The target was an RNA-binding protein from Nanoarchaeota, possibly a single domain of a longer chain. The binder was a 70-residue minibinder. Structures and binding outcomes alike were computed, never measured.

Target sequence: MYTYEFDIGDIKVSELENLLKERNIKYNRNKNKIIVYCEDFYFLYKFDKFVKGLKAGFDIKKLSNILDNDWDILEIDLKQVFEKKMNHIVRIKGRIIGEEGKVLEELRKRTNADIIIKDKYIYILGDNISLQSAYEGIKRIIKGEKHNTVFNYLDKYIKDLMNKDKEFARYIK

Starting binder sequence: MIFFPGFQKIFKIYSEKFNNIGNESAFDFFISLAEKYKKKFFKEDFDEDEVEKFLEELKEELNELIEKLK

Modelled complex:
């Protein structure tokens, strides 16, 4: 039997405990920590991603797709991955968010990914196609491509991913 | 990249192999390896031949980890 322990921090603990109880997941709570007990290693692998998503601030209902539908979470460290200084990070975040959040909302709509930008991190939640397309869009915006150019490219990129995913599904049958 | 579902499938298959090992460090090593390869997958621009070799390298490291933890 494996144990998985994590600090509660800012997690909405009542919602989390309700989910654990509804799913018959064995756990103990010590004041600042939760310990989950499970014999299924694959579940714990997915649960680790689910906890990361909770700490990133994603809605617990959306995060349930990590457990149920093979969704995943991607963490991008803007300082580490792109070697950007802190003042450049603020400017880059501004370009990704856009005026009144319109660029970020367009990214979410086109990719069907949920996206949180927090400090020096970008968190992306979604299925395979959503993760790849959102990452590609963000990467291009960081490189300085104009927003319209990025979105036009994403439309083609997403179509290509969908066609390849459809071909892959036929291949494995 | 079309092979991301294949990447997830490998981790699913290999995680089932870990269920009976009972080594308390197994989970930390498995997660570390999974994150290493996920970062590589998203960072690098692979063609189809390179993706196949990438997946074989992942399998080799997973098999080595299983043998080490037995």

The starting binder laid two helices against the target, with its first residues running alongside. In helix 1, the binder's F4 and P5 packed near the target's N128, L131 and F168, F11 lay on Y45, and S15 and F18 covered F41. The side chain of N19 hydrogen-bonded to the backbone of F41. In helix 2, F27 sat among the target's Y4, F41, L44 and Y45, while F42 filled a patch formed by L74, L131, Q132 and Y135. Between them, K38 made a salt bridge with D72. At the tip, the binder's I2 rested on K164. Each mutant below was compared with the parent sequence, meaning the best design up to that point.

### Mutant I2→V, A34→F

Due to I2→V and A34→F, the predicted interaction was undermined. V2 still rested on the target's K164, as I2 had. At position 34, in helix 2, alanine had sat at the edge of Y45, whereas phenylalanine found no steady partner. Nearby, F30 lost its packing on Y45 and I31 its packing on D48, though F11 gained contact with Y42. The bulk of F34 may have disturbed its neighbors, but the two mutations were not separated. The parent sequence was unchanged.

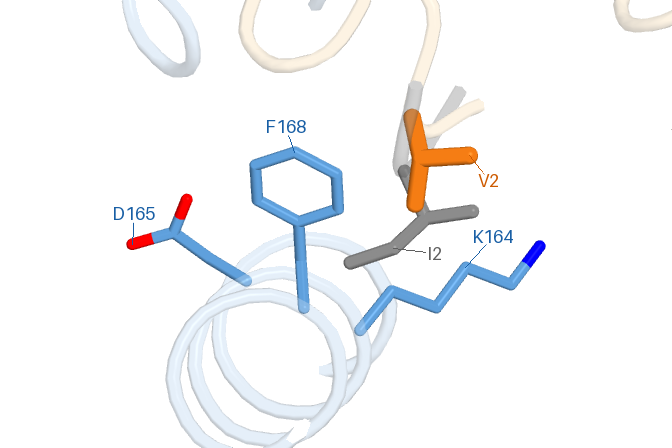
Close-up of I2→V, with the old side chain in gray, the new one in orange and the target's K164, D165 and F168 in blue. In every panel, a dashed line is a polar contact in that particular model; the description keeps to bonds found in a majority of the models.

### Mutant F11→H, F42→V

The variant with F11→H and F42→V bound the target much worse, probably. F11 had packed on the target's Y45, and F42 had covered L74, L131, Q132 and Y135. The model placed the mutant too uncertainly for its new contacts to be read. One plausible reason is size: valine is much smaller than phenylalanine and would cover less of that four-residue patch. Histidine's share remained unknown. Neither mutation was kept.

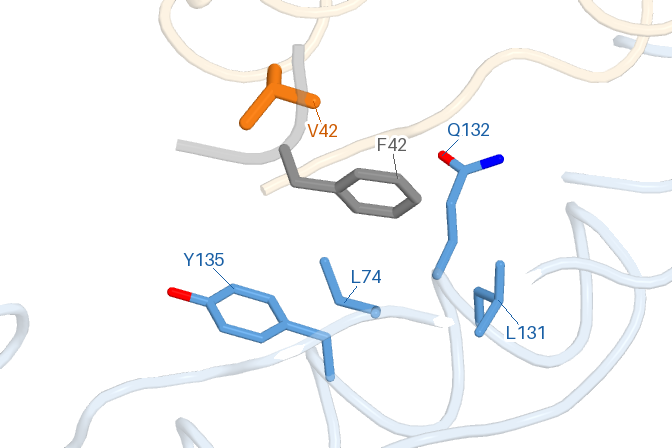
Close-up of F42→V beside the target's L74, L131, Q132 and Y135.

### Mutant A26→K, E35→R

It was A26→K and E35→R whose consequences came next: predicted binding worsened. Both positions lie in helix 2. K26 stayed at the margin of the target's F41, much as A26 had. E35 had hovered near K49 and K52; R35 formed a salt bridge with D48 but brought its positive charge close to K52. That repulsion may have offset the new salt bridge. F42 also lost its contact with Q132, while N19 gained a hydrogen bond to D40. The parent sequence stayed as it was.

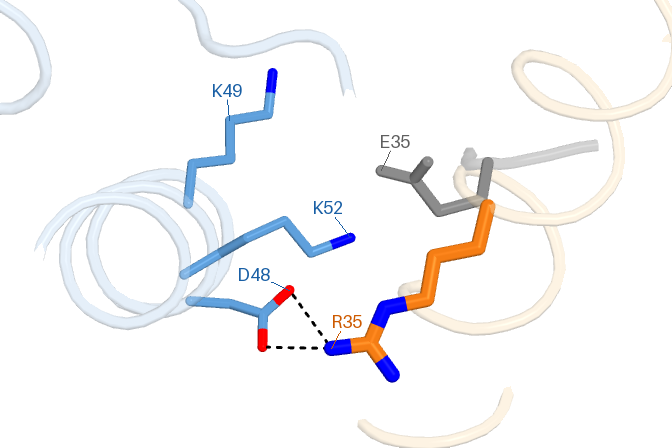
Close-up of E35→R near the target's D48, K49 and K52.

### Mutant F27→N, E35→L

In terms of binding the target, F27→N and E35→L presumably made the binder far inferior to the parent sequence. F27 had packed on the target's Y4, F41, L44 and Y45, a largely apolar and aromatic surface. E35 had only skirted K49 and K52. No trustworthy placement emerged for the mutant, so its contacts could not be compared. Asparagine is polar and smaller than phenylalanine, which probably suited that surface poorly. The effect of L35 could not be told apart, and both mutations were dropped.

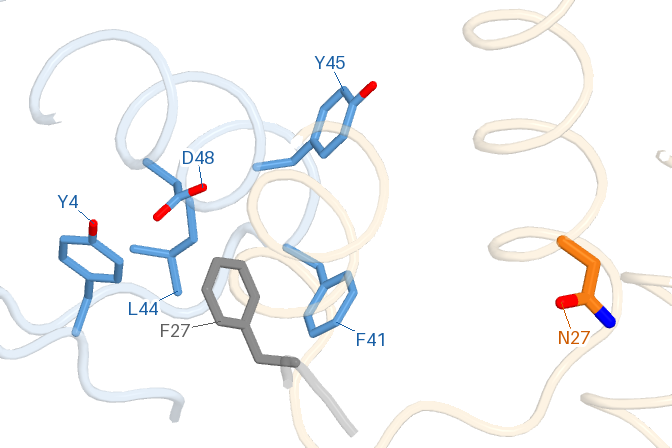
Close-up of F27→N, laid onto the earlier design's pose, with the target's Y4, F41, L44, Y45 and D48.

### Mutant F11→I, G22→N

Due to F11→I and G22→N, the predicted interaction was strongly reinforced. I11, in helix 1, kept the packing on the target's Y45 that F11 had made; isoleucine is still apolar, so it could plausibly stand in for the ring. G22, in the loop between the helices, had lain near Y2, and N22 made no steady contact. Elsewhere, the backbone of I21 gained a hydrogen bond to Y2, and the binder's M1 packed on K164. These modest changes do not explain so large a gain. Both mutations entered the parent sequence.

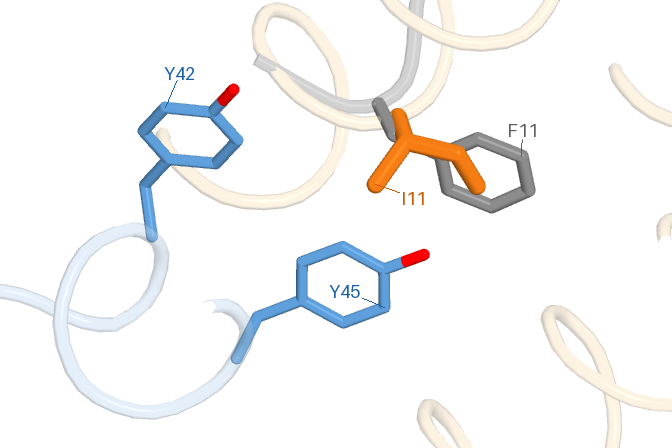
Close-up of F11→I near the target's Y42 and Y45.

### Mutant E24→N, K43→E

The variant with E24→N and K43→E bound the target better, probably. Position 24, in the loop, touched nothing on the target before or after. K43, near the end of helix 2, had sat at the edge of Y135; E43 lay near both Y135 and K139. A negative charge beside the target's K139 is a likely benefit. At the tip, the backbone hydrogen bond to Q132 passed from the binder's M1 to I2. Both mutations were carried forward, their separate effects unresolved.

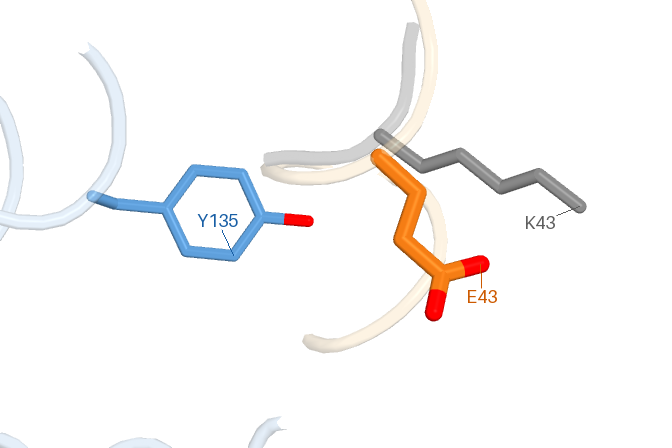
Close-up of K43→E beside the target's Y135.

### Mutant F18→I, A26→F

It was F18→I and A26→F whose consequences were examined here: predicted binding worsened. I18 kept both the packing on the target's F41 and the backbone hydrogen bond to Y2. A26 had lightly touched Y2 and F41, but F26 brushed only F41. N22 gained hydrogen bonds to the target's M1 and Y2, while the binder's M1 lost Y157, D160 and L161. The larger ring at position 26 may have fitted poorly, though the contacts do not settle it. The parent sequence stood.

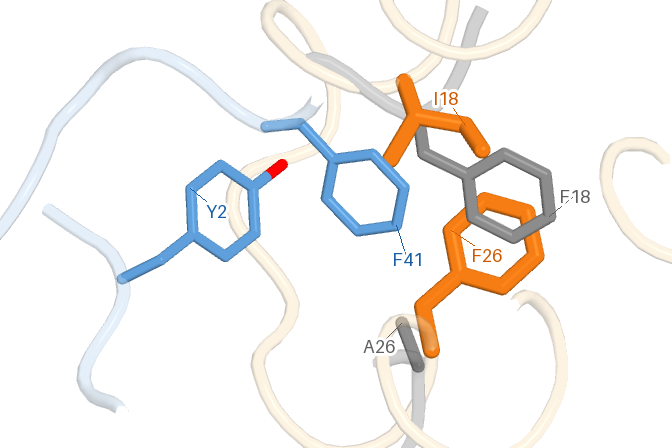
Close-up of F18→I and A26→F near the target's Y2 and F41.

### Mutant S15→A, F27→L

In terms of binding the target, S15→A and F27→L presumably made the binder superior to the parent sequence. A15 packed on the target's F41 and Y42 just as S15 had. L27 held on to Y4, F41 and L44 but gave up Y45. Around them, A26 settled onto Y2 and F41, and A34 onto Y45, while D45 lost a salt bridge with K143. Both new side chains are apolar, which suits this surface and may have helped. The two mutations joined the parent sequence together.

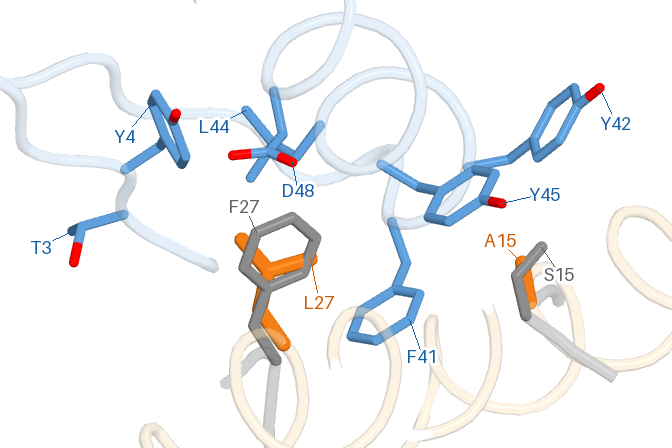
Close-up of F27→L and S15→A with the target's T3, Y4, F41, Y42, L44, Y45 and D48.

### Mutant P5→G, N19→D

Due to P5→G and N19→D, the predicted interaction was neither strengthened nor weakened appreciably. P5 had packed on the target's N128 and F168, and G5 only grazed them. D19 kept the side-chain hydrogen bond to the backbone of F41 but came close to D40, which carries the same charge. K9 gained packing on F168 and I172, while F4 lost D72. Losses and gains may simply have cancelled. Neither mutation was adopted.

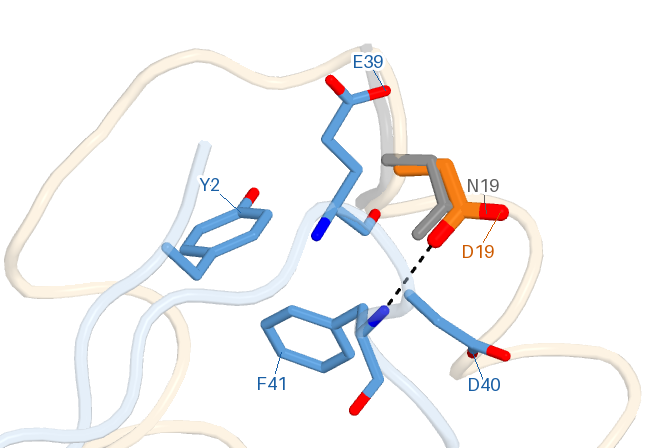
Close-up of N19→D near the target's Y2, E39, D40 and F41.

### Mutant I2→L, K38→I

The variant with I2→L and K38→I bound the target about equally, probably. L2 packed on the target's K164 and D165 but lost the backbone hydrogen bond to Q132. K38, in helix 2, had made a salt bridge with D72 and a side-chain hydrogen bond to the backbone of I73; I38 only skimmed that area. Isoleucine has no charge to pair with D72, but it also removed a positive charge from beside K49, so the two effects may have balanced. The parent sequence was kept.

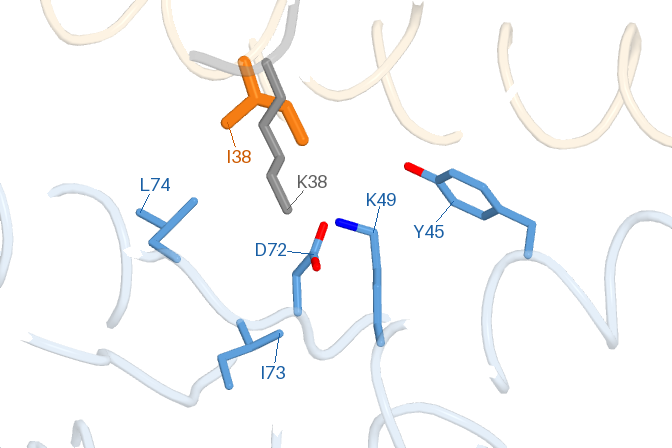
Close-up of K38→I with the target's Y45, K49, D72, I73 and L74.

### Mutant I2→L, F46→L

It was I2→L and F46→L whose consequences were tested next: predicted binding held. L2 packed on the target's K164, again without the backbone hydrogen bond to Q132. Position 46, in the loop after helix 2, had no steady contact with either side chain. I11 gained Y42, while the binder's M1 lost Y157 and D160. Leucine and isoleucine are similar in size and both apolar, which fits the small effect. The parent sequence remained in place.

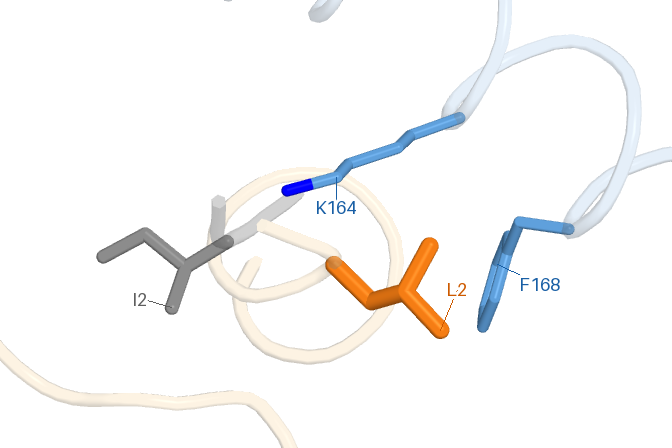
Close-up of I2→L, with the old binder laid onto the new pose, near the target's K164 and F168.

### Mutant I2→L, I31→V, E35→A, F41→L

In terms of binding the target, I2→L, I31→V, E35→A and F41→L presumably made the binder superior to the parent sequence. L2 packed on the target's L161, K164 and D165. V31 kept I31's contact with D48. A35 gave up a salt bridge with K49, and L41 lost the binder F41's faint touch on Q132. In return, the backbones of the binder's M1 and F3 both hydrogen-bonded to Q132. Those added bonds may have outweighed the lost salt bridge, but no single mutation can claim the gain. All four were carried forward.

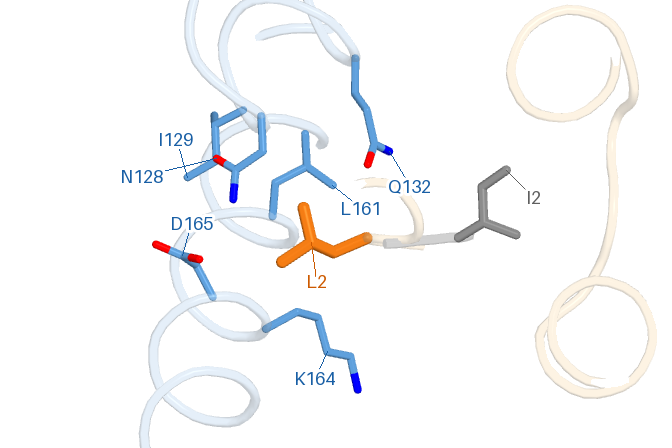
Close-up of I2→L among the target's N128, I129, Q132, L161, K164 and D165.

### Mutant F18→Y, A34→I

Due to F18→Y and A34→I, the predicted interaction was undermined. Y18 kept its packing on the target's F41 and its backbone hydrogen bond to Y2, and I34 still packed on Y45. The losses came at the tip: L2 let go of L161 and D165, and F3 lost its backbone hydrogen bond to Q132. N22 gained hydrogen bonds to the target's M1 and Y2. The extra bulk at position 34 may have mattered, but the contacts at the mutated sites do not show why. Both mutations were discarded.

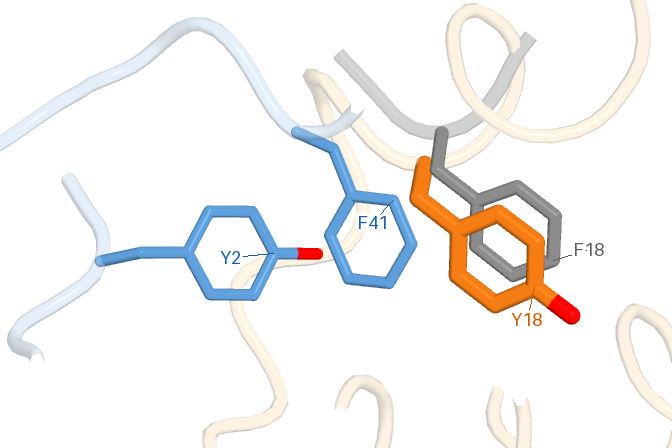
Close-up of F18→Y near the target's Y2 and F41.

### Mutant N19→D, A34→H

The variant with N19→D and A34→H bound the target much worse, probably. D19 again kept its hydrogen bond to the backbone of the target's F41 and again sat near D40. H34 packed on Y45, as A34 had, and added a hydrogen bond to it. At the tip, however, the binder's M1 lost its backbone bond to Q132, and L2 lost L161 and K164. Like charges at D19 and D40 may have contributed, but the local contacts do not account for so large a drop. The parent sequence was retained.

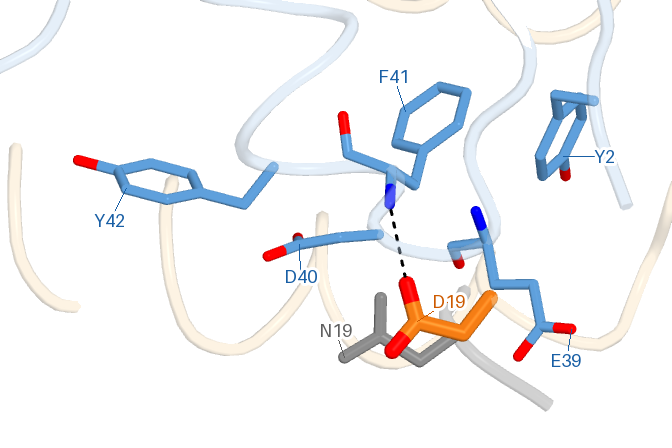
Close-up of N19→D near the target's Y2, E39, D40, F41 and Y42.

### Mutant F42→E, E43→S

It was F42→E and E43→S whose consequences were followed here: predicted binding worsened greatly. F42 had packed on the target's L74, L131, Q132 and Y135, and E42 barely reached L74 and Y135. S43 lost the backbone hydrogen bond to K139. A new salt bridge from E44 to K143 did not make up the difference. A charged side chain is a poor match for a patch lined with leucines, which probably explains part of the loss. Neither mutation was kept.

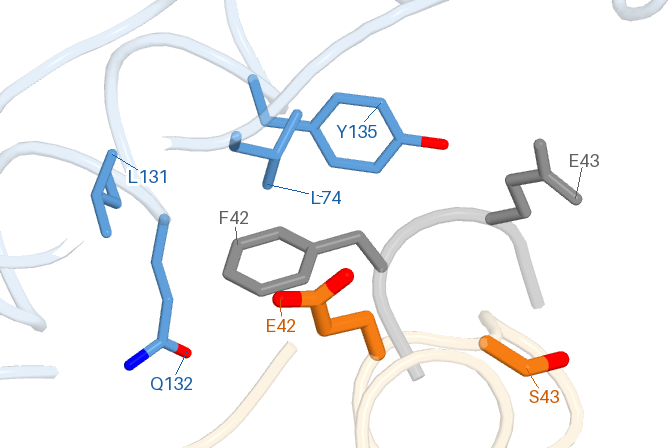
Close-up of F42→E and E43→S with the target's L74, L131, Q132 and Y135.

### Mutant F18→L, E43→D

In terms of binding the target, F18→L and E43→D presumably made the binder inferior to the parent sequence. L18 preserved the packing on the target's F41 and the backbone hydrogen bond to Y2. D43 kept the negative charge but lost the backbone bond to K139. I21 also lost its backbone bond to Y2, and V31 its contact with D48. Aspartate is shorter than glutamate and may have reached K139 less well, though L18 could have contributed. The parent sequence did not change.

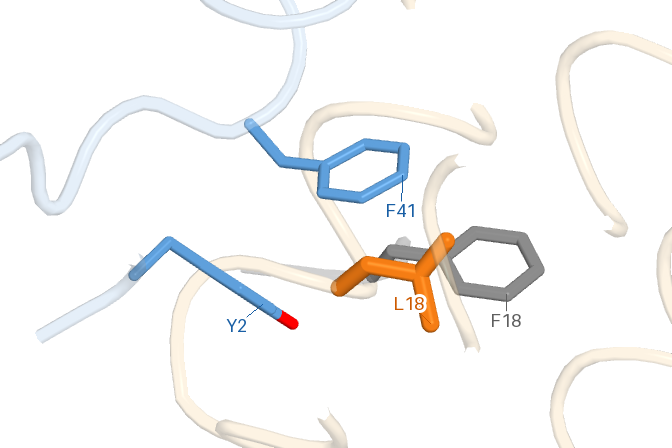
Close-up of F18→L near the target's Y2 and F41.

### The final design

The best design was therefore the mutant that combined I2→L, I31→V, E35→A and F41→L with the six mutations accepted earlier. It was predicted to bind far better than the starting binder, and its modelled interface was confident.

Final binder sequence: MLFFPGFQKIIKIYAEKFNNINNNSALDFFVSLAAKYKKKLFEEDFDEDEVEKFLEELKEELNELIEKLK

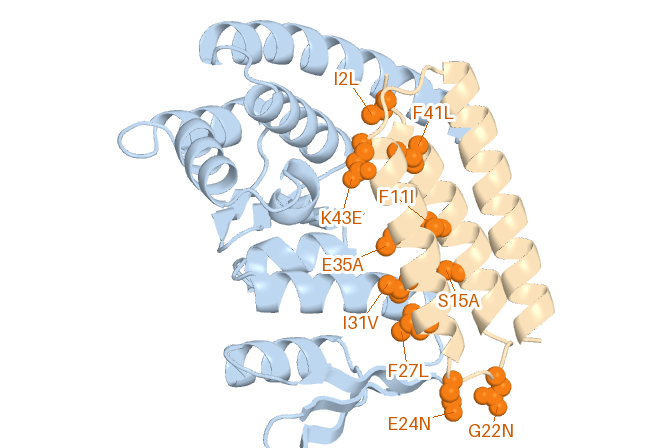
The whole final complex, with the target in pale blue, the binder in pale orange and the side chains that differ from the start shown as orange spheres.

### What this target wants from a binder

The predictions favor an apolar face on both helices. Position 42 carries the patch of L74, L131, Q132 and Y135, and phenylalanine is the choice there: both mutants that replaced it, with valine or glutamate, fell far behind. Position 27 needs an apolar side chain against Y4, F41 and L44. Leucine served well, while asparagine appeared in a mutant that failed badly. Position 11 accepts isoleucine against Y45, and position 15 accepts alanine against F41 and Y42.

Small side chains look safest at positions 26 and 34. Every larger replacement there came in a weaker mutant, though always with a second mutation. F18 is also best left alone, with the same caution, since isoleucine, tyrosine and leucine kept its contacts yet never came with a gain.

Charge matters at the edges. Glutamate at position 43 suits the neighborhood of K139, and arginine at position 35 risks crowding K52. K38 pairs with D72, yet its loss was tolerated once, so it seems useful rather than essential. Asparagine at position 19 avoids placing a negative charge near D40, although aspartate was tolerated in one of its two mutants. At the tip, leucine at position 2 is acceptable, and backbone hydrogen bonds to Q132 accompany the best design. Above all, the predictions advise against putting polar or charged groups on the apolar patches, and against adding bulk where alanine already fits.